Substitutions in a minibinder against a phosducin domain-containing protein

The target is a phosducin domain-containing protein from Harpellales, possibly just one domain of it: MSTNEISDDDSIFNELEDDDDYQRLVGQRKQQMKEEYDRIMAMKASGYGQYEEIVSEKDLMTTIAKTPNIVVHFCHPQFSTCKILDFHLQNIAQEYFEVRFVRSNVENTPFLVKKLGIKVLPHLIVYKDAKLVDRLVGFDALGNSEKFETKTLVKWLEKTGILTEKIES

The starting binder is a 68-residue minibinder: QFERFFKVLAKKFSKYFSEEILRNLFKVFIDLFGLEEGPDLSDEEREELFEEEIQEFTEFLEELAKSQ

Computed backbone of the complex, before any changes:
């Protein structure tokens, strides 16, 4: 009868305290997972994980200005080498959600083509915090061949400093 | 130098673009400016080229603002 009032009740309280601590940790983990999911969904809605064409040069410059890590492929549909690069970039964009990948037809970007001195396609330009940090001209830095693997392009992008963390799926 | 011109642009376009967006657009422009310099430009020639580039950037911002 008085077992409820002796120190043996400490084991019951310890179980309740541990259970309360467990529930607090579970709640913190649930909130943490929800916040991460919401972040990923917001990034996907903003074009991350995609490889979109930006048609308007005005929109392209605005996107570069507001996107902390962005890679731009200046391309033209008549160039098969641009399609080869598109294939690789599409795959990379799906794995590196913290970097935005876009393409633009050079016929729609006359100001940037002139100012960036774009004479050779395909042409990648890497922007970090609105600063041009590197460019890839054709396939020169990839072994000067169309037959490079996606991981070769990933290694080049890593050297630019643009790649951050992969999104685990 | 560049900061002075940025302050003028920021006042002119404050109703159309946030300061962060304007500053990032200006960073893109500055990188583009360096690509047009020749190896043997005098200080006067450099200043004239810079003024031309600033005018081009201002016109670009005006067109961007109009399309909003």
């Amino acid at each position: 009868m008085s077992t409820n009032e002796i120190s043996d009740d400490d084991s019951i309280f310890n179980e309740l305290e541990d259970d309360d601590d467990y529930q607090r940790l579970v709640g913190q983990r649930k909130q943490q997972m929800k916040e991460e999911y919401d972040r990923i969904m917001a990034m996907k809605a903003s074009g991350y994980g995609q490889y979109e064409e930006i048609v308007s040069e005005k929109d392209l410059m605005t996107t570069i200005a507001k996107t902390p890590n962005i890679v731009v492929h200046f391309c033209h549909p008549q160039f098969s080498t641009c399609k080869i690069l598109d294939f690789h970039l599409q795959n990379i964009a799906q794995e590196y959600f913290e970097v935005r990948f876009v393409r633009s037809n050079v016929e729609n970007t006359p100001f940037l083509v002139k100012k960036l001195g774009i004479k050779v396609l395909p042409h990648l330009i890497v922007y970090k915090d609105a600063k041009l940090v590197d460019r890839l001209v054709g396939f020169d830095a990839l072994g000067n061949s169309e037959k490079f693997e996606t991981k070769t392009l990933v290694k080049w992008l890593e050297k630019t400093g643009i790649l951050t963390e992969k999104i685990e799926s | 130098q560049f900061e002075r011109f940025f302050k003028v642009l920021a006042k002119k376009f404050s109703k159309y673009f946030s300061e962060e967006i304007l500053r990032n657009l200006f960073k893109v422009f500055i990188d583009l400016f360096g690509l047009e310099e020749g190896p043997d430009l005098s200080d006067e020639e450099r200043e004239e080229l810079f003024e031309e580039e600033i005018q081009e950037f201002t016109e670009f911002l005006e067109e961007l603002a109009k399309s909003q």

The site on the target comprises K58, M61, T62, I64, A65, K66, F111, L112, K115 and L116 in helices, L132 in a strand, and D129 and A130 in a loop. It mixes hydrophobic side chains with several lysines.

All structures and effects described here are predictions from a structural model, unverified by experiment. Each candidate is compared with the parent sequence, the best design up to that point. Residues belong to the binder unless marked as the target's. The starting binder has no reliably modelled position on the target.

N24Y in helix 2, together with L64W in helix 3, appears to impair predicted binding. Both introduce large aromatic rings, but neither candidate nor parent docks convincingly, so contacts offer no explanation. The pair is dropped.

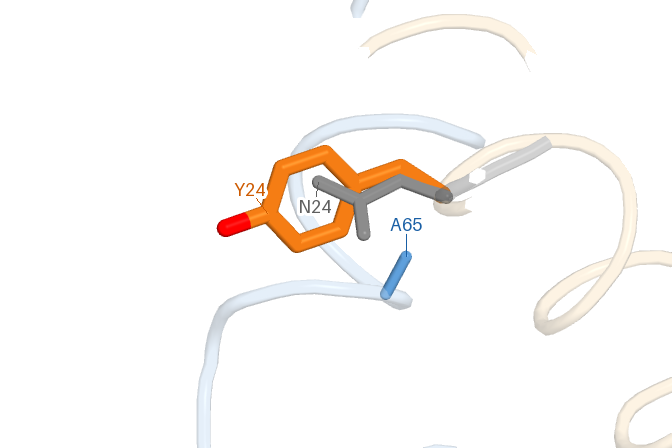
N24Y near target A65, with the old binder laid onto the new pose, the old side chain in gray, the new in orange and target residues in blue. These views use one predicted model apiece and draw its polar contacts as dashes; the text counts only contacts that most of the models share.

Set against the parent sequence, the E36D candidate is predicted to bind about the same. This loop substitution keeps the negative charge on a shorter side chain, and D36 makes no consistent contact with the target. The parent stands.

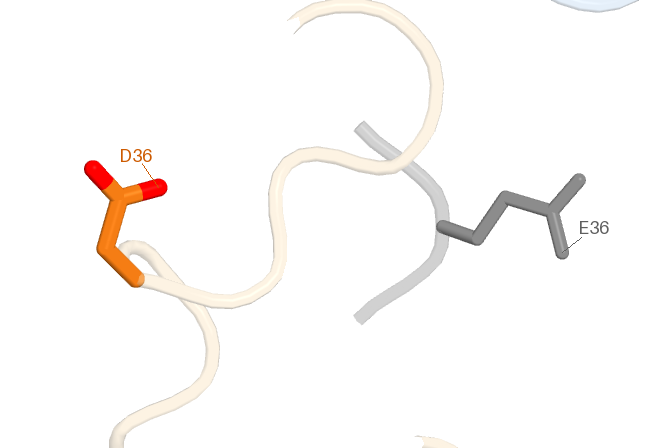
E36D, with the old binder laid onto the new pose and no target residue near enough to draw.

With L25Q in helix 2 and L35R in the loop, predicted binding suffers. Trading leucines for polar residues may remove useful hydrophobic surface, but without a dependable pose that is only a guess. Neither is kept.

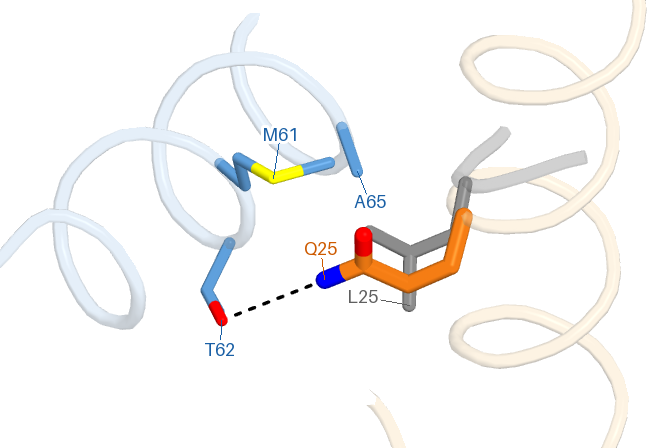
L25Q beside target M61, T62 and A65.

Introducing V28I into helix 2 increases the predicted affinity. The binder now takes a defined position, with I28 resting against target I64, A65 and A130. Isoleucine is one carbon larger than valine, and plausibly fills this nonpolar patch better. This candidate becomes the parent sequence.

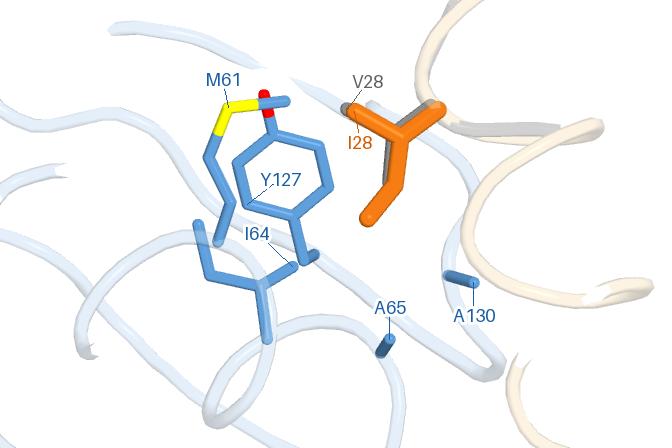
V28I among target M61, I64, A65, Y127 and A130.

L32Q, also in helix 2, appears to weaken modelled binding. L32 lies against target K115 and L116, whereas glutamine keeps only K115. D31 also loses target K131, though E53 gains a salt bridge to target K115. A polar amide is probably a poor partner for the target's leucine, and L32 stays.

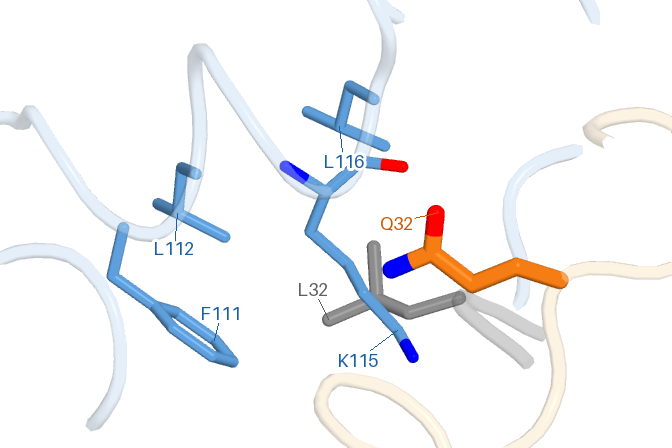
L32Q with target F111, L112, K115 and L116.

The Q68S candidate and the parent sequence are expected to bind about equally. The C-terminal glutamine only grazes target K58, so little seems lost when serine lets go. New contacts from L32 to target L112 and E63 to target K58 bring no net benefit, and the parent is unchanged.

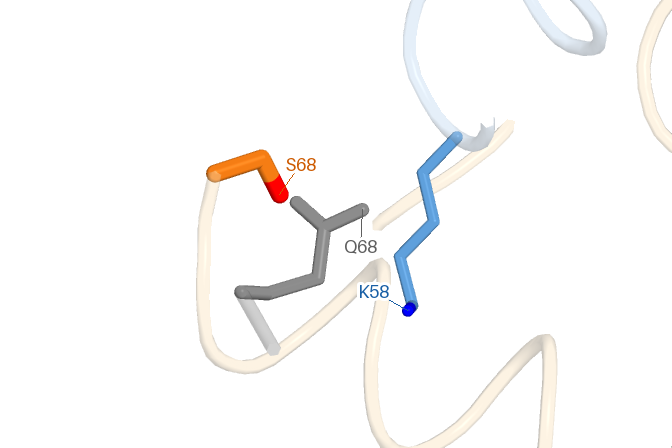
Q68S near target K58.

When K27M in helix 2 is combined with Q68Y, predicted binding suffers badly. In the parent, K27 leans on target A130 and Q68 brushes target K58, but the candidate has no trustworthy pose at all. Either the lost charge or the bulkier terminus could be responsible. Both are discarded.

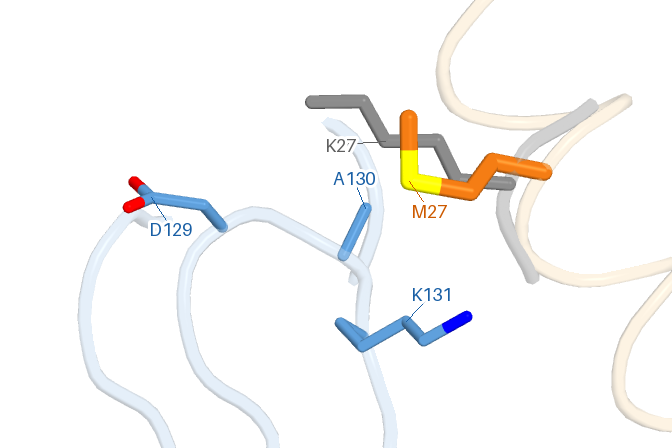
K27M with target D129, A130 and K131.

Introducing F29Y in helix 2 and E56I in helix 3 lowers the computed affinity. F29 loses its packing with target F111, and the salt bridge from E56 to target K115 disappears. L25 and L64 also release target M61 and K58, while L32 reaches target L112 and E63 pairs with target K58. A hydroxyl on a nonpolar face and the removal of an acid are both plausible costs. The parent stands.

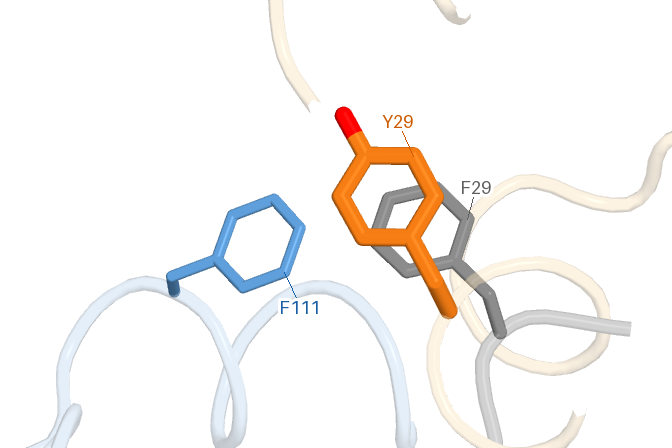
F29Y beside target F111.

I21L in helix 2 appears to improve predicted binding. Isoleucine touches target A65 and K66, while leucine touches only K66, and contacts from L25 to target M61 and L64 to target K58 lapse. These losses do not explain the gain, which may reflect leucine's greater preference for helices. L21 is carried forward.

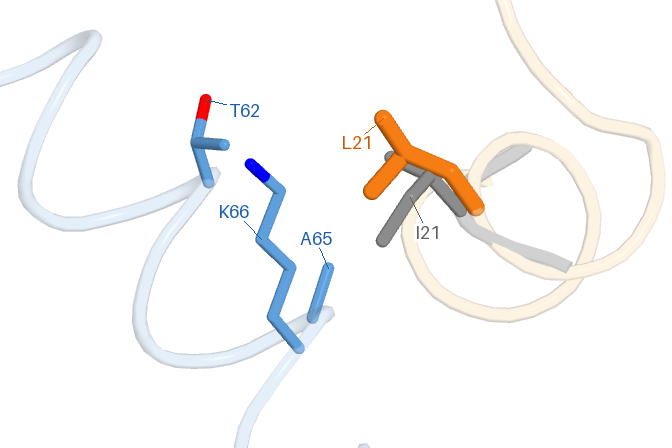
I21L with target T62, A65 and K66.

Compared with this new parent sequence, the candidate carrying L21H and D31S in helix 2 is predicted to bind far more weakly. H21 still meets target K66, though with a more polar surface. S31 gives up the aspartate's packing and salt bridge with target K131 and its hydrogen bond to the backbone of target L132. That may be the larger cost, but the two effects cannot be separated. Neither substitution is kept.

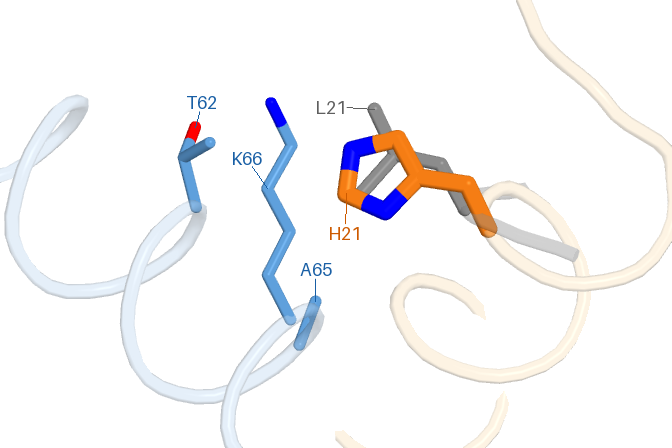
L21H with target T62, A65 and K66.

With A10V in helix 1 and T58I in helix 3, predicted binding is essentially unaffected. Neither position engages the target before or after, which probably accounts for the tolerance. A salt bridge from E53 to target K115 appears without evident benefit. The parent stands.

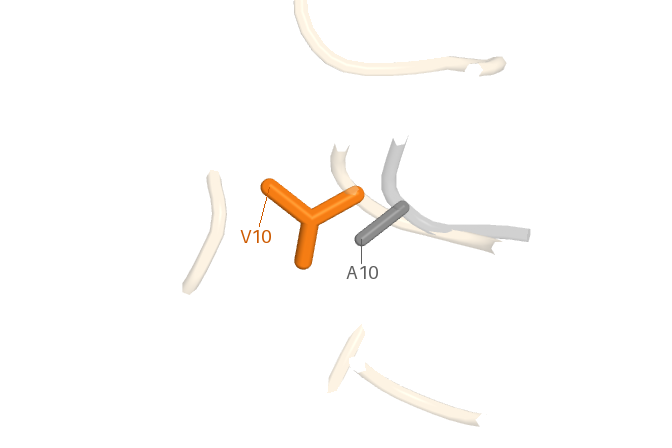
A10V, with no target residue near enough to draw.

Introducing K27Y and F29R decreases the expected affinity. K27 touches target A130 and K131, and tyrosine retains only K131. R29 still reaches target M61 and F111, but brings a charge to a hydrophobic surface, likely a poor exchange. Although I28 gains target M61, D31 loses its packing and salt bridge with target K131, and L32 loses target F111. The pair is dropped.

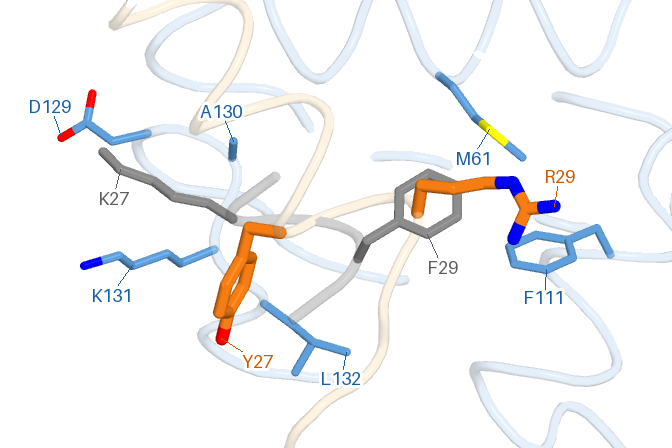
F29R and K27Y with target M61, F111, D129, A130, K131 and L132.

K27E with F29L appears to impair modelled binding severely. E27 hardly reaches target A130 and K131, and its reversed charge may be unwelcome near target D129. L29 keeps target M61 and F111, with less surface than an aromatic ring offers. The same D31 and L32 contacts vanish as in the previous candidate, while E53 pairs with target K115. K27 and F29 stay.

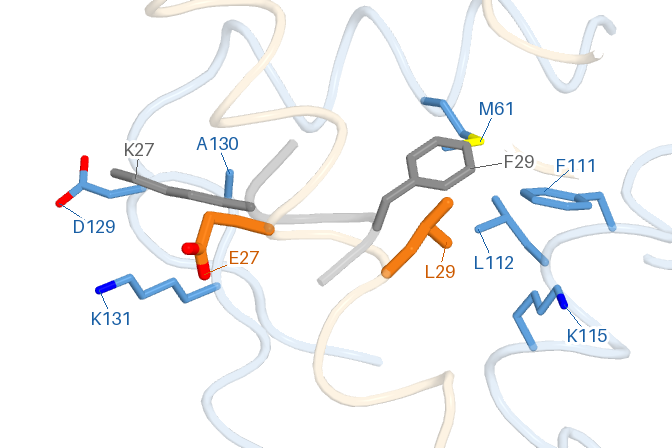
F29L and K27E with target M61, F111, L112, K115, D129, A130 and K131.

Next to the parent sequence, the N24L and F29I candidate is predicted to bind much more weakly. N24 sits against target A65 and A130 and hydrogen-bonds to the backbone of A65, which a leucine side chain cannot do. Isoleucine removes the ring that meets target M61 and F111. No reliable pose remains, and either change could be the cause. Both are discarded.

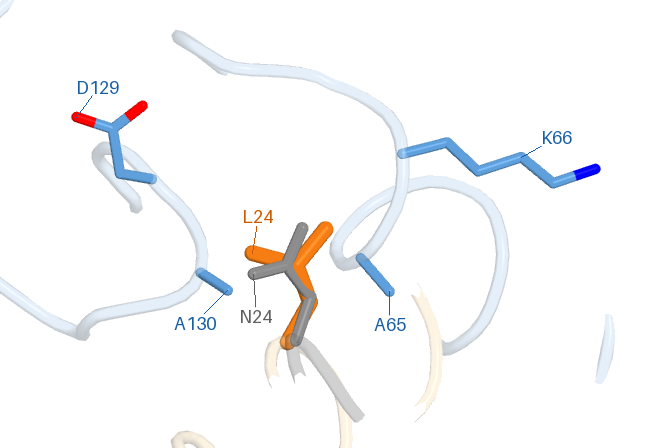
N24L with target A65, K66, D129 and A130, the candidate laid onto the earlier design's pose.

With L25F in helix 2 and E36D in the loop, predicted binding improves. L25 touches only target A65, while the larger phenylalanine also covers T62. D36 lies against target K115 and forms a salt bridge, where E36 had no lasting contact. E36D alone was neutral, but in a parent without a settled pose, so both may contribute here. Both enter the parent sequence.

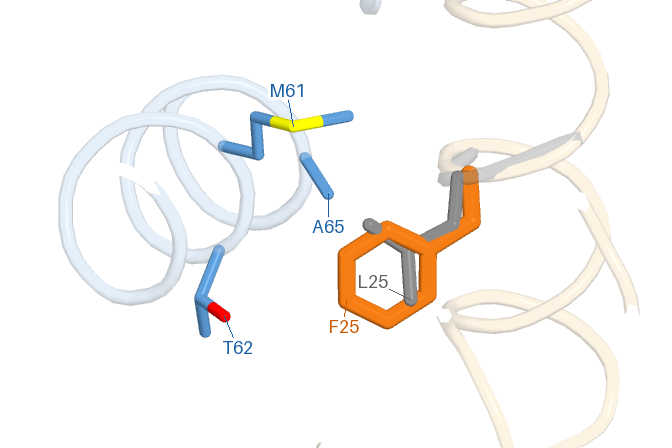
L25F with target M61, T62 and A65.

Introducing E53M and S67E into helix 3 greatly increases the predicted affinity. E67 forms a salt bridge with target K58, which serine did not engage, and position 53 stays clear of the target. F33 now settles against target F111 and K115. Meanwhile K27 leaves target K131, and D31 loses its bonds to target K131 and L132, so these seem dispensable in this pose. The new charge pair and packing are plausible sources of the gain, but neither substitution is tested alone. Both are carried forward.

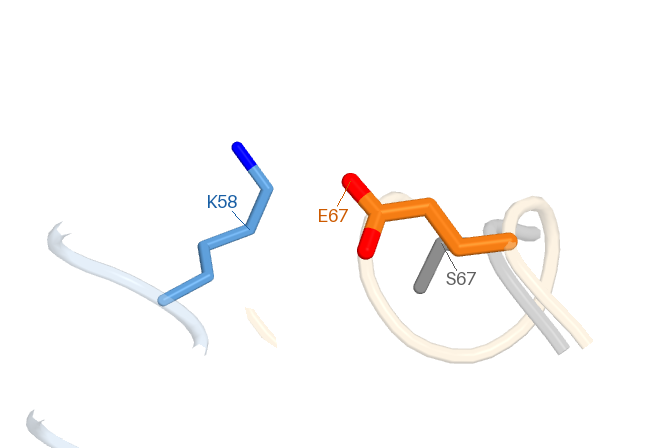
S67E beside target K58.

F25R in helix 2 with F60W in helix 3 appears to impair predicted binding sharply. Arginine gives up target T62 and only skims A65. W60 keeps the phenylalanine's contacts with target K58 and M61, adds T62 and A65, and hydrogen-bonds to T62. Yet the binder shifts: D31 and L32 find new contacts, but L21 leaves target A65 and K66, and N24 loses its hydrogen bond to the target backbone. The new charge or the larger ring may displace helix 2. The parent stands.

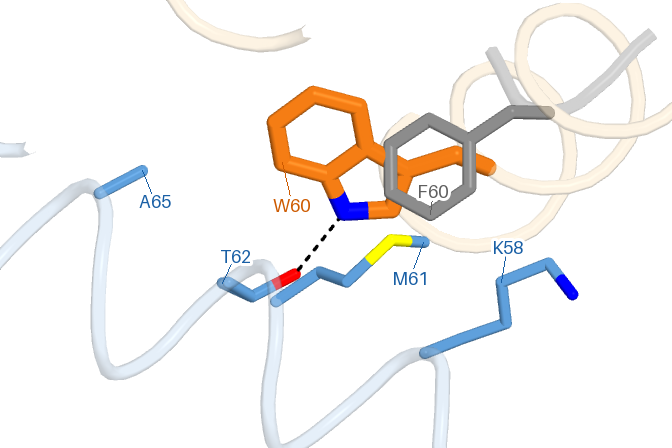
F60W with target K58, M61, T62 and A65.

The best design overall carries I21L, L25F, V28I, E36D, E53M and S67E. It has a confidently modelled interface and is predicted to bind far better than the start: QFERFFKVLAKKFSKYFSEELLRNFFKIFIDLFGLDEGPDLSDEEREELFEEMIQEFTEFLEELAKEQ

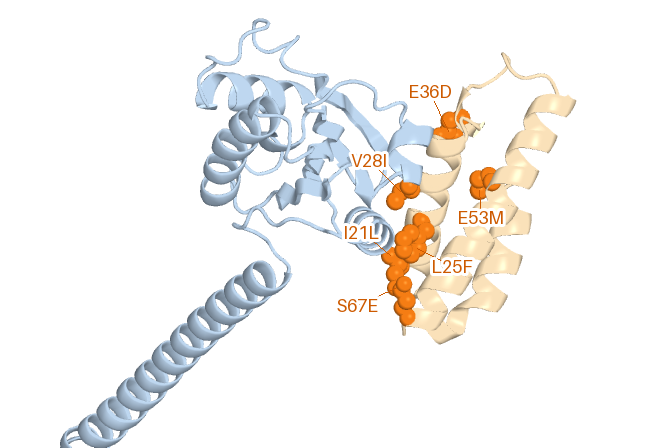
The whole final complex, with the target in pale blue, the binder in pale orange and side chains that differ from the start as orange spheres.

The predictions favor a hydrophobic face on helix 2: L21 against target A65 and K66, F25 against target T62 and A65, I28 against target I64, A65 and A130, and L32 against target F111, L112, K115 and L116. Phenylalanines extend it, with F29 on target M61 and F111, F33 on target F111 and K115, and F60 from helix 3 on target K58 and M61, beside L64 on K58. The single substitutions at 21, 28 and 32 give the clearest evidence.

Around this core, the predictions favor asparagine at 24 to bond with the backbone of target A65, lysine at 27 beside target A130, and acids facing the target's lysines: E52 for K115, and E63 and E67 for K58. D36's salt bridge does not persist in the best design. The predictions disfavor polar or charged residues on the hydrophobic face and replacement of N24, K27 or F29, although most of that evidence comes from paired substitutions. Extra bulk that adds local contacts while shifting helix 2 also looks best avoided.